Student: A tyrosine on one of the target's helices meets a phenylalanine and a valine from the starting binder, a minibinder of 72 residues. The target is a heavy-metal resistance protein, or possibly one domain of it.

Target sequence: MKATIFFLYLMCGFCGMAQMDCILGVGGRDNEAIIKVFELTEEQQENLKNWSAEVRVRNDVFKEKAKYLMKQNEESSPEVLIEVSKKYQSYIDSMANNVRLIDKRLLGTFSQAQYDRYLKLCSQLTLRPIYINRSVDEN

Starting binder: MSREEKERVMEEIVAALEEFRRSPSREAAVELVRRFRDRLSSPALFVFAAILANGGRGSEAPLRRLRRFILD

Predicted starting complex, target first:
């Protein structure tokens, strides 16, 4: 099974051994798509709104650190840029982890039908689902 | 910069990364940063440098971000 768009972006010769996580991206540009695709209830939409604000506040800290790092290195040599880029990447990774944690929280509110749809979409895209412990009492 | 020129820069970067992965070195990474410095925005340059620092690997999210910065 192949994701055509991922395949085009991944033609740079890595082995494809690490499967990318199936990220919803709560707090990004896709909140409306999340609502529509998973048919979120009004309570879930309120959670999405609040958790989007939470992750944006957390990630604004890292965004500002990244901006400051770039500003302090505008005239830095290529050698220095390679070294400081490691710190830049650590800020990007921290932001991605915060999104993953918030995505997991939203997925924890999904009904069985919603979560099954999520799993199906991840499978179609060849992405690794975020697995959660679910209650079997699905009223 | 025109859309065609942006796409050409991206093609050159993809090719350069493919070659770099075959024989990574600090000297090659430095030369690649120098070569593309004036053709990339600051955020794109930092992402590119981070990819090089990781041996040219990390093609999922970093390459997607780099492409966005170049084509945006």
């Amino acid at each position: 099974m192949k994701a055509t768009i991922f395949f085009l972006y991944l033609m740079c010769g890595f082995c494809g051994m690490a499967q990318m996580d199936c990220i919803l991206g709560v707090g990004g540009r896709d909140n409306e798509a999340i609502i529509k695709v998973f048919e979120l209830t009004e309570e879930q939409q309120e959670n999405l709104k609040n958790w989007s604000a939470e992750v944006r506040v957390r990630n604004d800290v890292f965004k500002e650190k990244a901006k400051y790092l770039m500003k302090q290195n505008e005239e830095s040599s290529p050698e220095v840029l390679i070294e400081v880029s490691k710190k830049y990447q650590s800020y990007i990774d921290s932001m991605a982890n915060n999104v993953r944690l918030i995505d997991k929280r939203l997925l924890g509110t999904f009904s069985q039908a919603q979560y099954d749809r999520y799993l199906k979409l991840c499978s179609q895209l060849t992405l690794r689902p975020i697995y959660i412990n679910r209650s079997v009492d699905e009223n | 910069m025109s859309r065609e020129e942006k796409e050409r820069v991206m093609e050159e970067i993809v090719a350069a990364l493919e070659e770099f992965r075959r024989s990574p070195s600090r000297e090659a990474a430095v030369e690649l940063v120098r070569r593309f410095r004036d053709r990339l925005s600051s955020p794109a340059l930092f992402v590119f440098a981070a990819i090089l620092a990781n041996g040219g690997r990390g093609s999922e999210a970093p390459l997607r971000r780099l492409r966005r910065f170049i084509l945006d």

That tyrosine is target Y88. What kind of evidence do we have about the site?

Tutor: Every structure and outcome here is a prediction, with no measured affinity behind it. In the starting model, binder helix 2 lies against target P78, E79 and I82, while helix 3 covers M70, L81, S85 and Y88. Swaps always refer to the binder, and each design is compared with the best design so far.

Student: Take V47I/A49L/E60Y/R67Y. In helix 3, V47 rests on target Y88 and A49 has a backbone hydrogen bond to S85. In helix 4, E60 touches target M20 and R67 has no steady partner.

Tutor: Predicted affinity falls. The binder shifts, and although L49 packs against target L81, I82 and S85, the other new residues make no lasting contact. The added bulk may disturb the fit, but no single swap can be blamed.

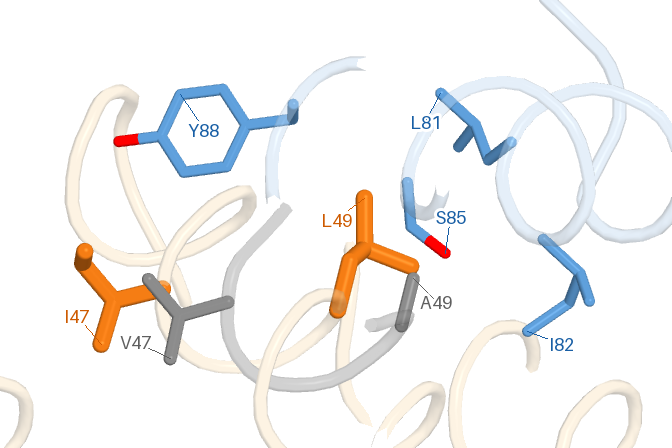
Binder swaps A49L and V47I beside target L81, I82, S85 and Y88, with old side chains gray, new ones orange and target residues blue. Dashes in these pictures mark polar contacts in a single prediction; a bond that most other predictions lack is treated as absent in the text.

Student: What about R64E in helix 4, where the arginine grazes target M20?

Tutor: It ranks about the same and is not kept. The pose moves and E64 finds no stable partner, suggesting this charge matters little.

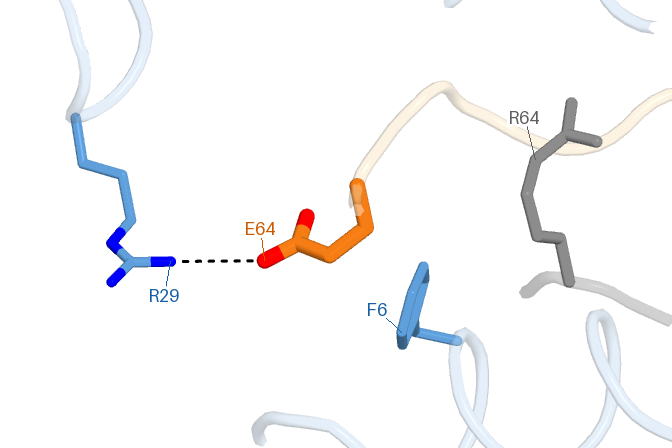
R64E with target F6 and R29, the old binder overlaid on the new pose.

Student: And R37L/E60W? R37, in helix 2, hydrogen-bonds to the backbone of target E74 and S76, and E60 lies against M20.

Tutor: The modelled interaction gets weaker. L37 packs on target P78 and W60 on M20, and binder R34 gains a salt bridge to target E79 as the pose shifts. A leucine side chain cannot donate hydrogen bonds, a plausible cost, though both swaps could contribute.

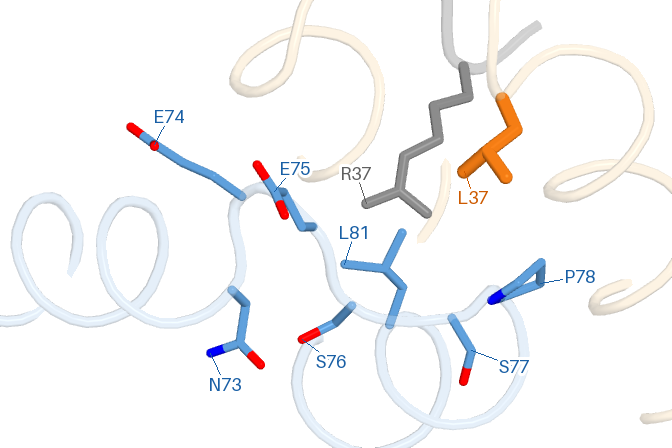
R37L beside target E74, S76 and P78.

Student: How does R37T/E60D fare, replacing those same residues with short polar ones?

Tutor: It also ranks worse. T37 hardly reaches target P78, D60 stays on M20, and the shifted binder's P43 leaves target M70. Threonine is probably too short to make arginine's bonds to the loop.

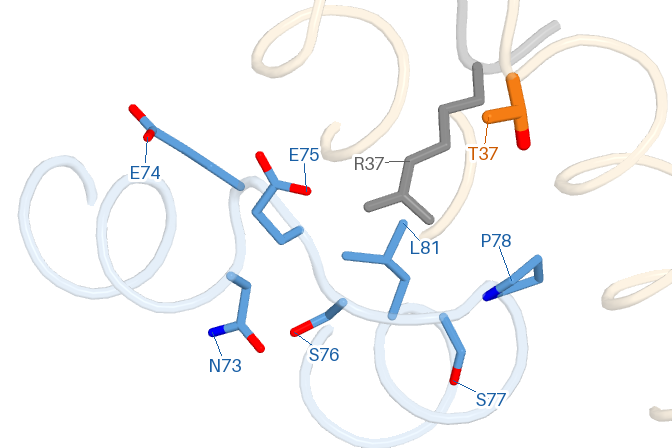
R37T beside target E74, S76 and P78.

Student: Consider A29Y/R37L, both in helix 2. A29 only brushes target I82, and R37 holds that loop's backbone.

Tutor: Predicted binding is far weaker. No reliable placement of the binder emerges, so there are no contacts to explain the drop.

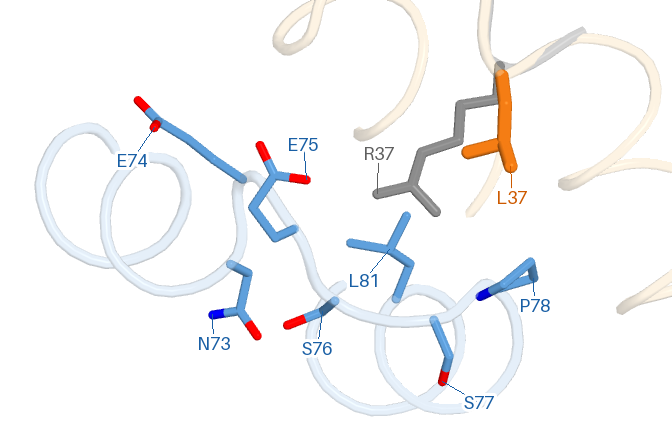
R37L near target E74, S76 and P78, the variant overlaid on the earlier design's pose.

Student: What does S42L do? That helix 3 serine just skims target M70.

Tutor: Predicted affinity rises, making this the best design so far. The pose adjusts, and L42 packs against target M70 and E74. Leucine likely covers the methionine's nonpolar surface, which a small polar serine leaves exposed.

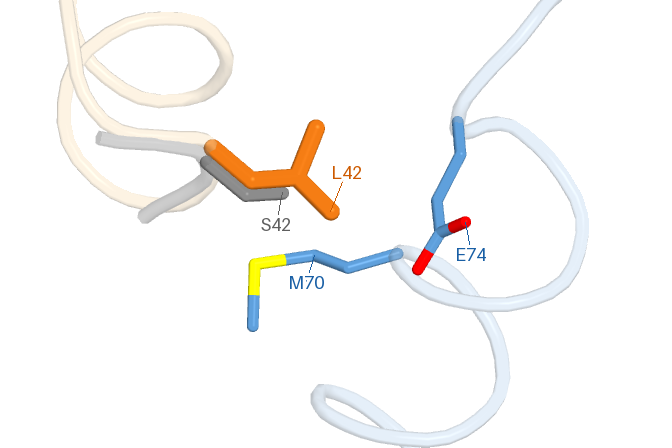
S42L beside target M70 and E74.

Student: With L42 in place, what of A29Y alone, at the alanine that brushes target I82?

Tutor: It is expected to hurt. Y29 packs on target L81 and I82 and hydrogen-bonds to their backbone, but binder V33 loses target I82 and binder L45 loses target L81. The ring seems to displace useful packing, so new contacts need not be a net gain.

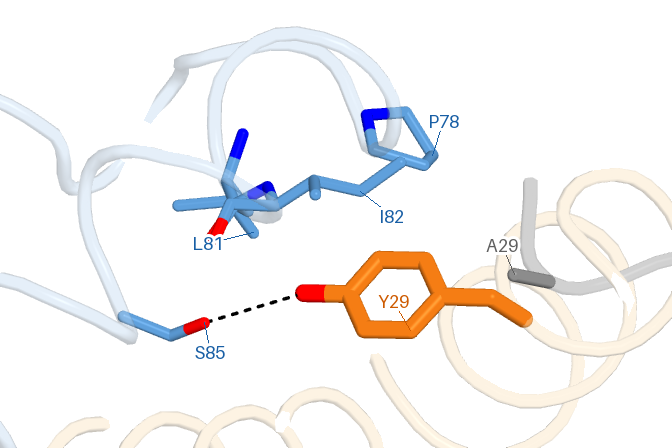
A29Y beside target P78, L81, I82 and S85.

Student: And L42R, replacing the leucine on target M70 and E74?

Tutor: The design ranks worse. R42 still touches target E74, but forms no salt bridge and lets go of M70. Covering the methionine appears to matter more than putting a positive charge near the glutamate.

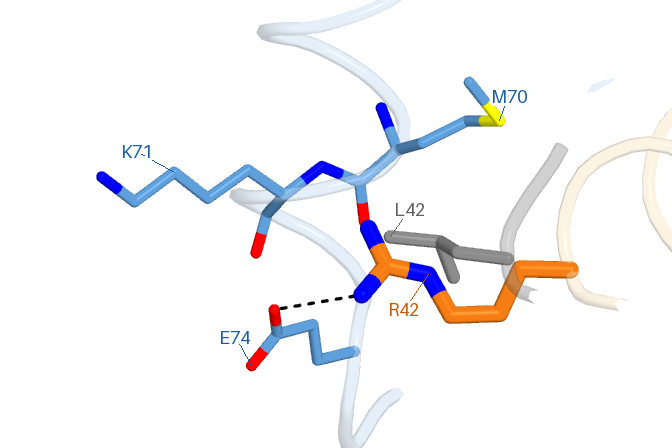
L42R beside target M70, K71 and E74.

Student: How about V33S/L42F? V33, in helix 2, sits on target P78 and I82, and L42 on M70 and E74.

Tutor: Predicted affinity falls sharply, and the complex has no trustworthy pose. Serine may give up needed nonpolar packing, or phenylalanine may be too bulky; this design cannot separate the two.

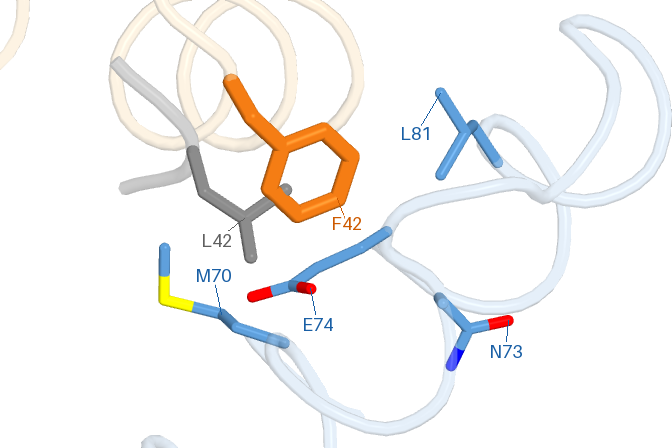
L42F beside target M70, N73, E74 and L81.

Student: Take P62Q/F69L in helix 4. P62 has no regular contact, and F69 is only just within reach of target Y88.

Tutor: The modelled interaction gets stronger, and both swaps carry forward. Q62 packs on target Q89, binder L69 has no steady partner, and binder R65 gains a hydrogen bond to target Y88, though A49 loses its bond to S85. Removing proline may steady the helix, or the smaller leucine may make room for R65.

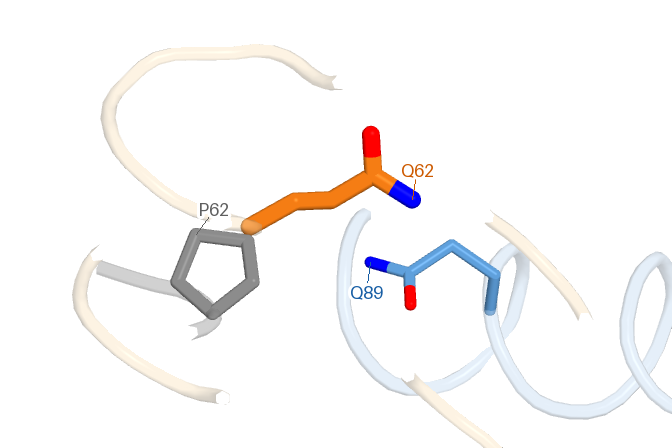
P62Q beside target Q89.

Student: What happens with V30L/R64I? V30, in helix 2, now lies on target P78 and E79, and R64 on M20.

Tutor: The ranking hardly changes, so neither is kept. Despite a shift in pose, L30 has the same partners as valine, while I64 has no consistent one. The larger leucine apparently finds nothing more to cover.

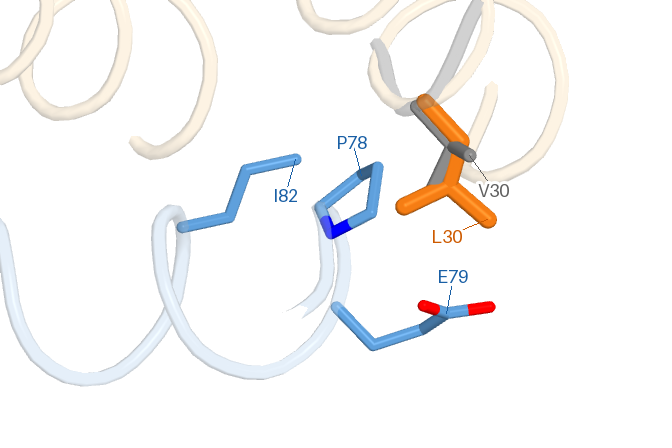
V30L with target P78, E79 and I82, the old binder overlaid on the new pose.

Student: And V14L/P43E/V47T/N54D? V14, in helix 1, grazes target F14. In helix 3, P43 packs on target M70, V47 lightly touches Y88 and Q89, and N54 has no steady contact.

Tutor: Predicted binding is stronger, and this becomes the best design so far. In a shifted pose, E43 keeps target M70 and hydrogen-bonds to Y88, S135 and the V136 backbone, though it sits near the like-charged D137. T47 only skims target Y88, and L14 and D54 have no regular partners. Binder R65 also reaches target N133. The polar network is a tempting explanation, but the swaps arrive together, so none earns the credit alone.

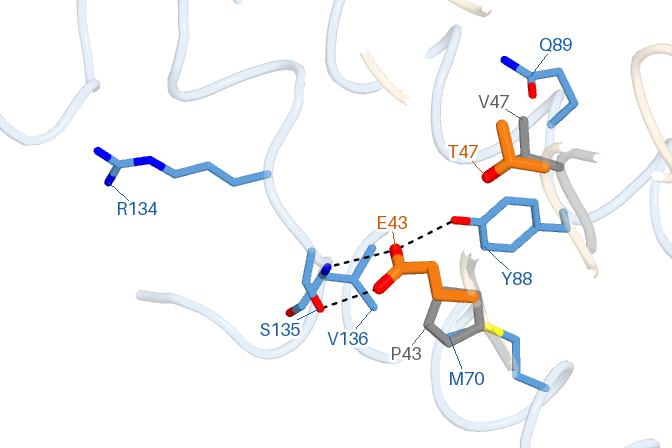
P43E and V47T beside target M70, Y88, S135 and V136.

Student: What about R37I/L42F/A49R/L69M? R37 bonds to the target's E74 and S76 backbone, and L42 covers M70 and E74. A49 meets target I82 and S85, and binder L69 now rests on target S135.

Tutor: It ranks far worse, with no dependable pose. Lost hydrogen bonds at 37 and crowding at 42 or 49 are all possible causes, but there are no contacts to check.

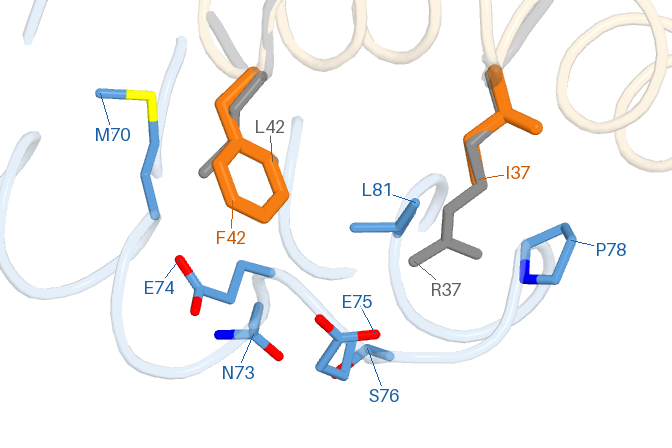
L42F and R37I near target M70, E74, S76 and P78, the variant overlaid on the earlier design's pose.

Student: And A49G, removing the methyl group next to target I82 and S85?

Tutor: Predicted affinity holds about level, and alanine stays. G49 barely meets those residues, and binder A50 loses its backbone bond to target S85 while F46 gains one. The methyl seems dispensable.

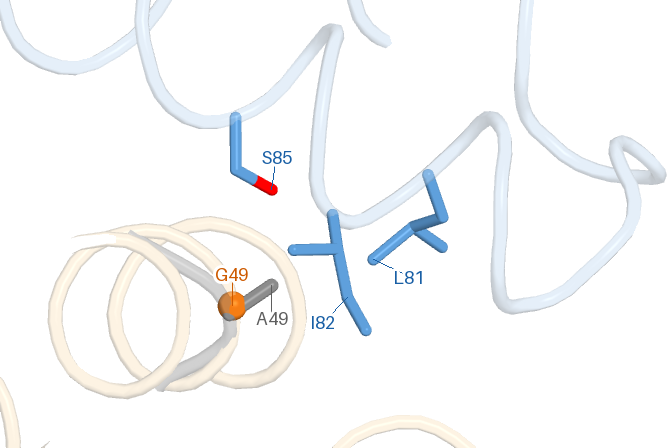
A49G beside target L81, I82 and S85.

Student: Consider M10W/F46L. M10, in helix 1, has no steady target contact, while F46, in helix 3, spans target M70, L81, V84, S85 and Y88.

Tutor: It is expected to make little difference and is not adopted. W10 also lacks a partner, and L46 keeps all of that patch except M70. Some neighboring contacts go and others appear, including a salt bridge from binder R26 to target E83. An aromatic ring may be optional at 46.

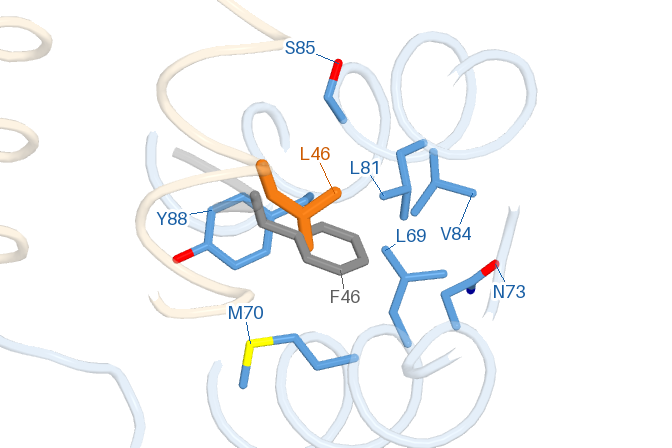
F46L beside target M70, L81, V84, S85 and Y88.

Student: What does E43P do, restoring proline where glutamate touches target M70 and bonds to Y88, S135 and V136?

Tutor: The design ranks about the same, so E43 remains. P43 touches only target M70, and binder R65 loses target N133 and R134. That argues against the glutamate's network being the sole source of the earlier gain. Its bonds may be offset by the cost of shedding water and approaching target D137.

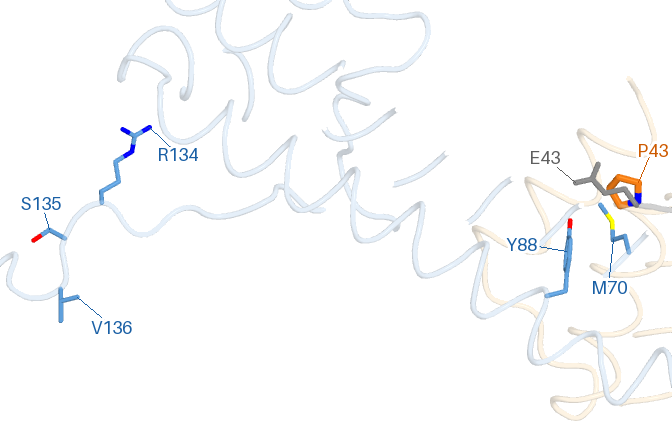
E43P beside target M70, Y88, S135 and V136.

Student: And R64E in this setting, where R64 lies against the like-charged target R128?

Tutor: Predicted binding is essentially unchanged, and the swap is dropped. E64 packs on target N133 without forming a salt bridge to R128. Relieving the apparent repulsion brings no clear gain, perhaps because water screens these charges.

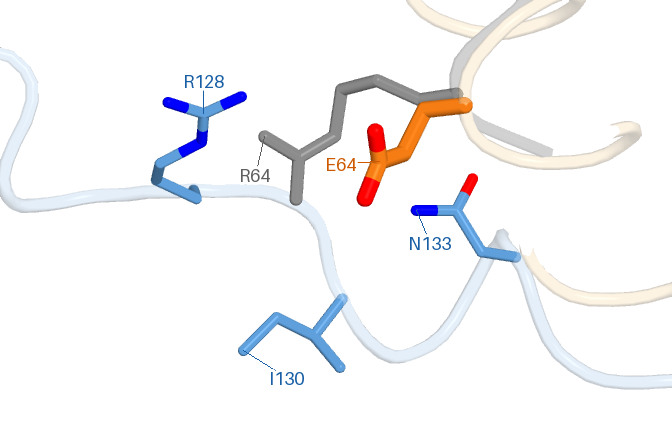
R64E beside target R128, I130 and N133.

Student: How about E43D, shortening the side chain that bonds to target Y88, S135 and V136?

Tutor: The modelled interaction is about as strong, and E43 is retained. D43 preserves those hydrogen bonds, touches target M70 and is still near D137. Either acid seems able to reach.

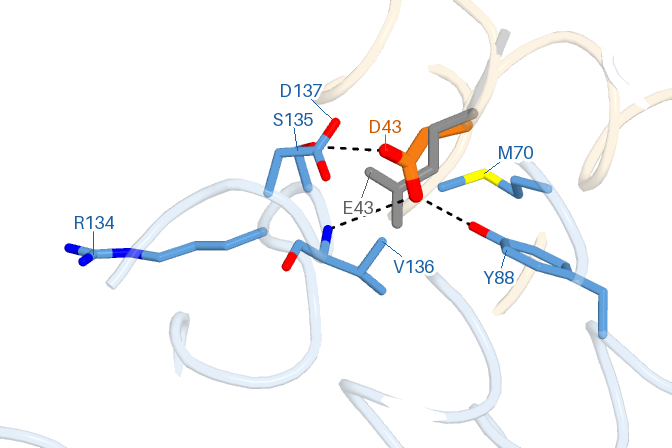
E43D beside target M70, Y88, S135, V136 and D137.

Student: Which design is best overall?

Tutor: The one carrying V14L/S42L/P43E/V47T/N54D/P62Q/F69L. It ranks far better than the start, and its interface is predicted with confidence.

Final binder: MSREEKERVMEEILAALEEFRRSPSREAAVELVRRFRDRLSLEALFTFAAILADGGRGSEAQLRRLRRLILD

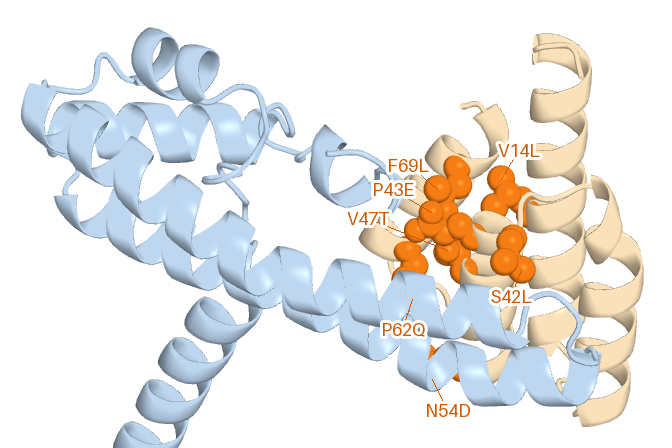
The whole final complex, with the target pale blue, the binder pale orange and side chains that differ from the start as orange spheres.

Student: So what does this target want from a binder?

Tutor: The predictions favor nonpolar cover over target M70, P78, L81, I82 and Y88, supplied by binder V33, L42, L45 and F46. Leucine at 42 is the clearest single gain, outranking both serine and arginine. Position 46 appears to accept leucine as well as phenylalanine, and small residues suit 49 and 50, close against target S85.

Around that patch, they favor polar partners: binder R37 for the target's E74 and S76 backbone, Q62 for Q89, and R65 for Y88 and the R134 backbone. That evidence is less direct, since 37 and 62 change only alongside other swaps and 65 never changes. Positions 43 and 64 are permissive.

Avoid tyrosine at 29 and arginine at 42. Be wary of replacing R37, making 33 polar, enlarging 49 or putting phenylalanine at 42, since each appears only in combinations with weaker predicted binding.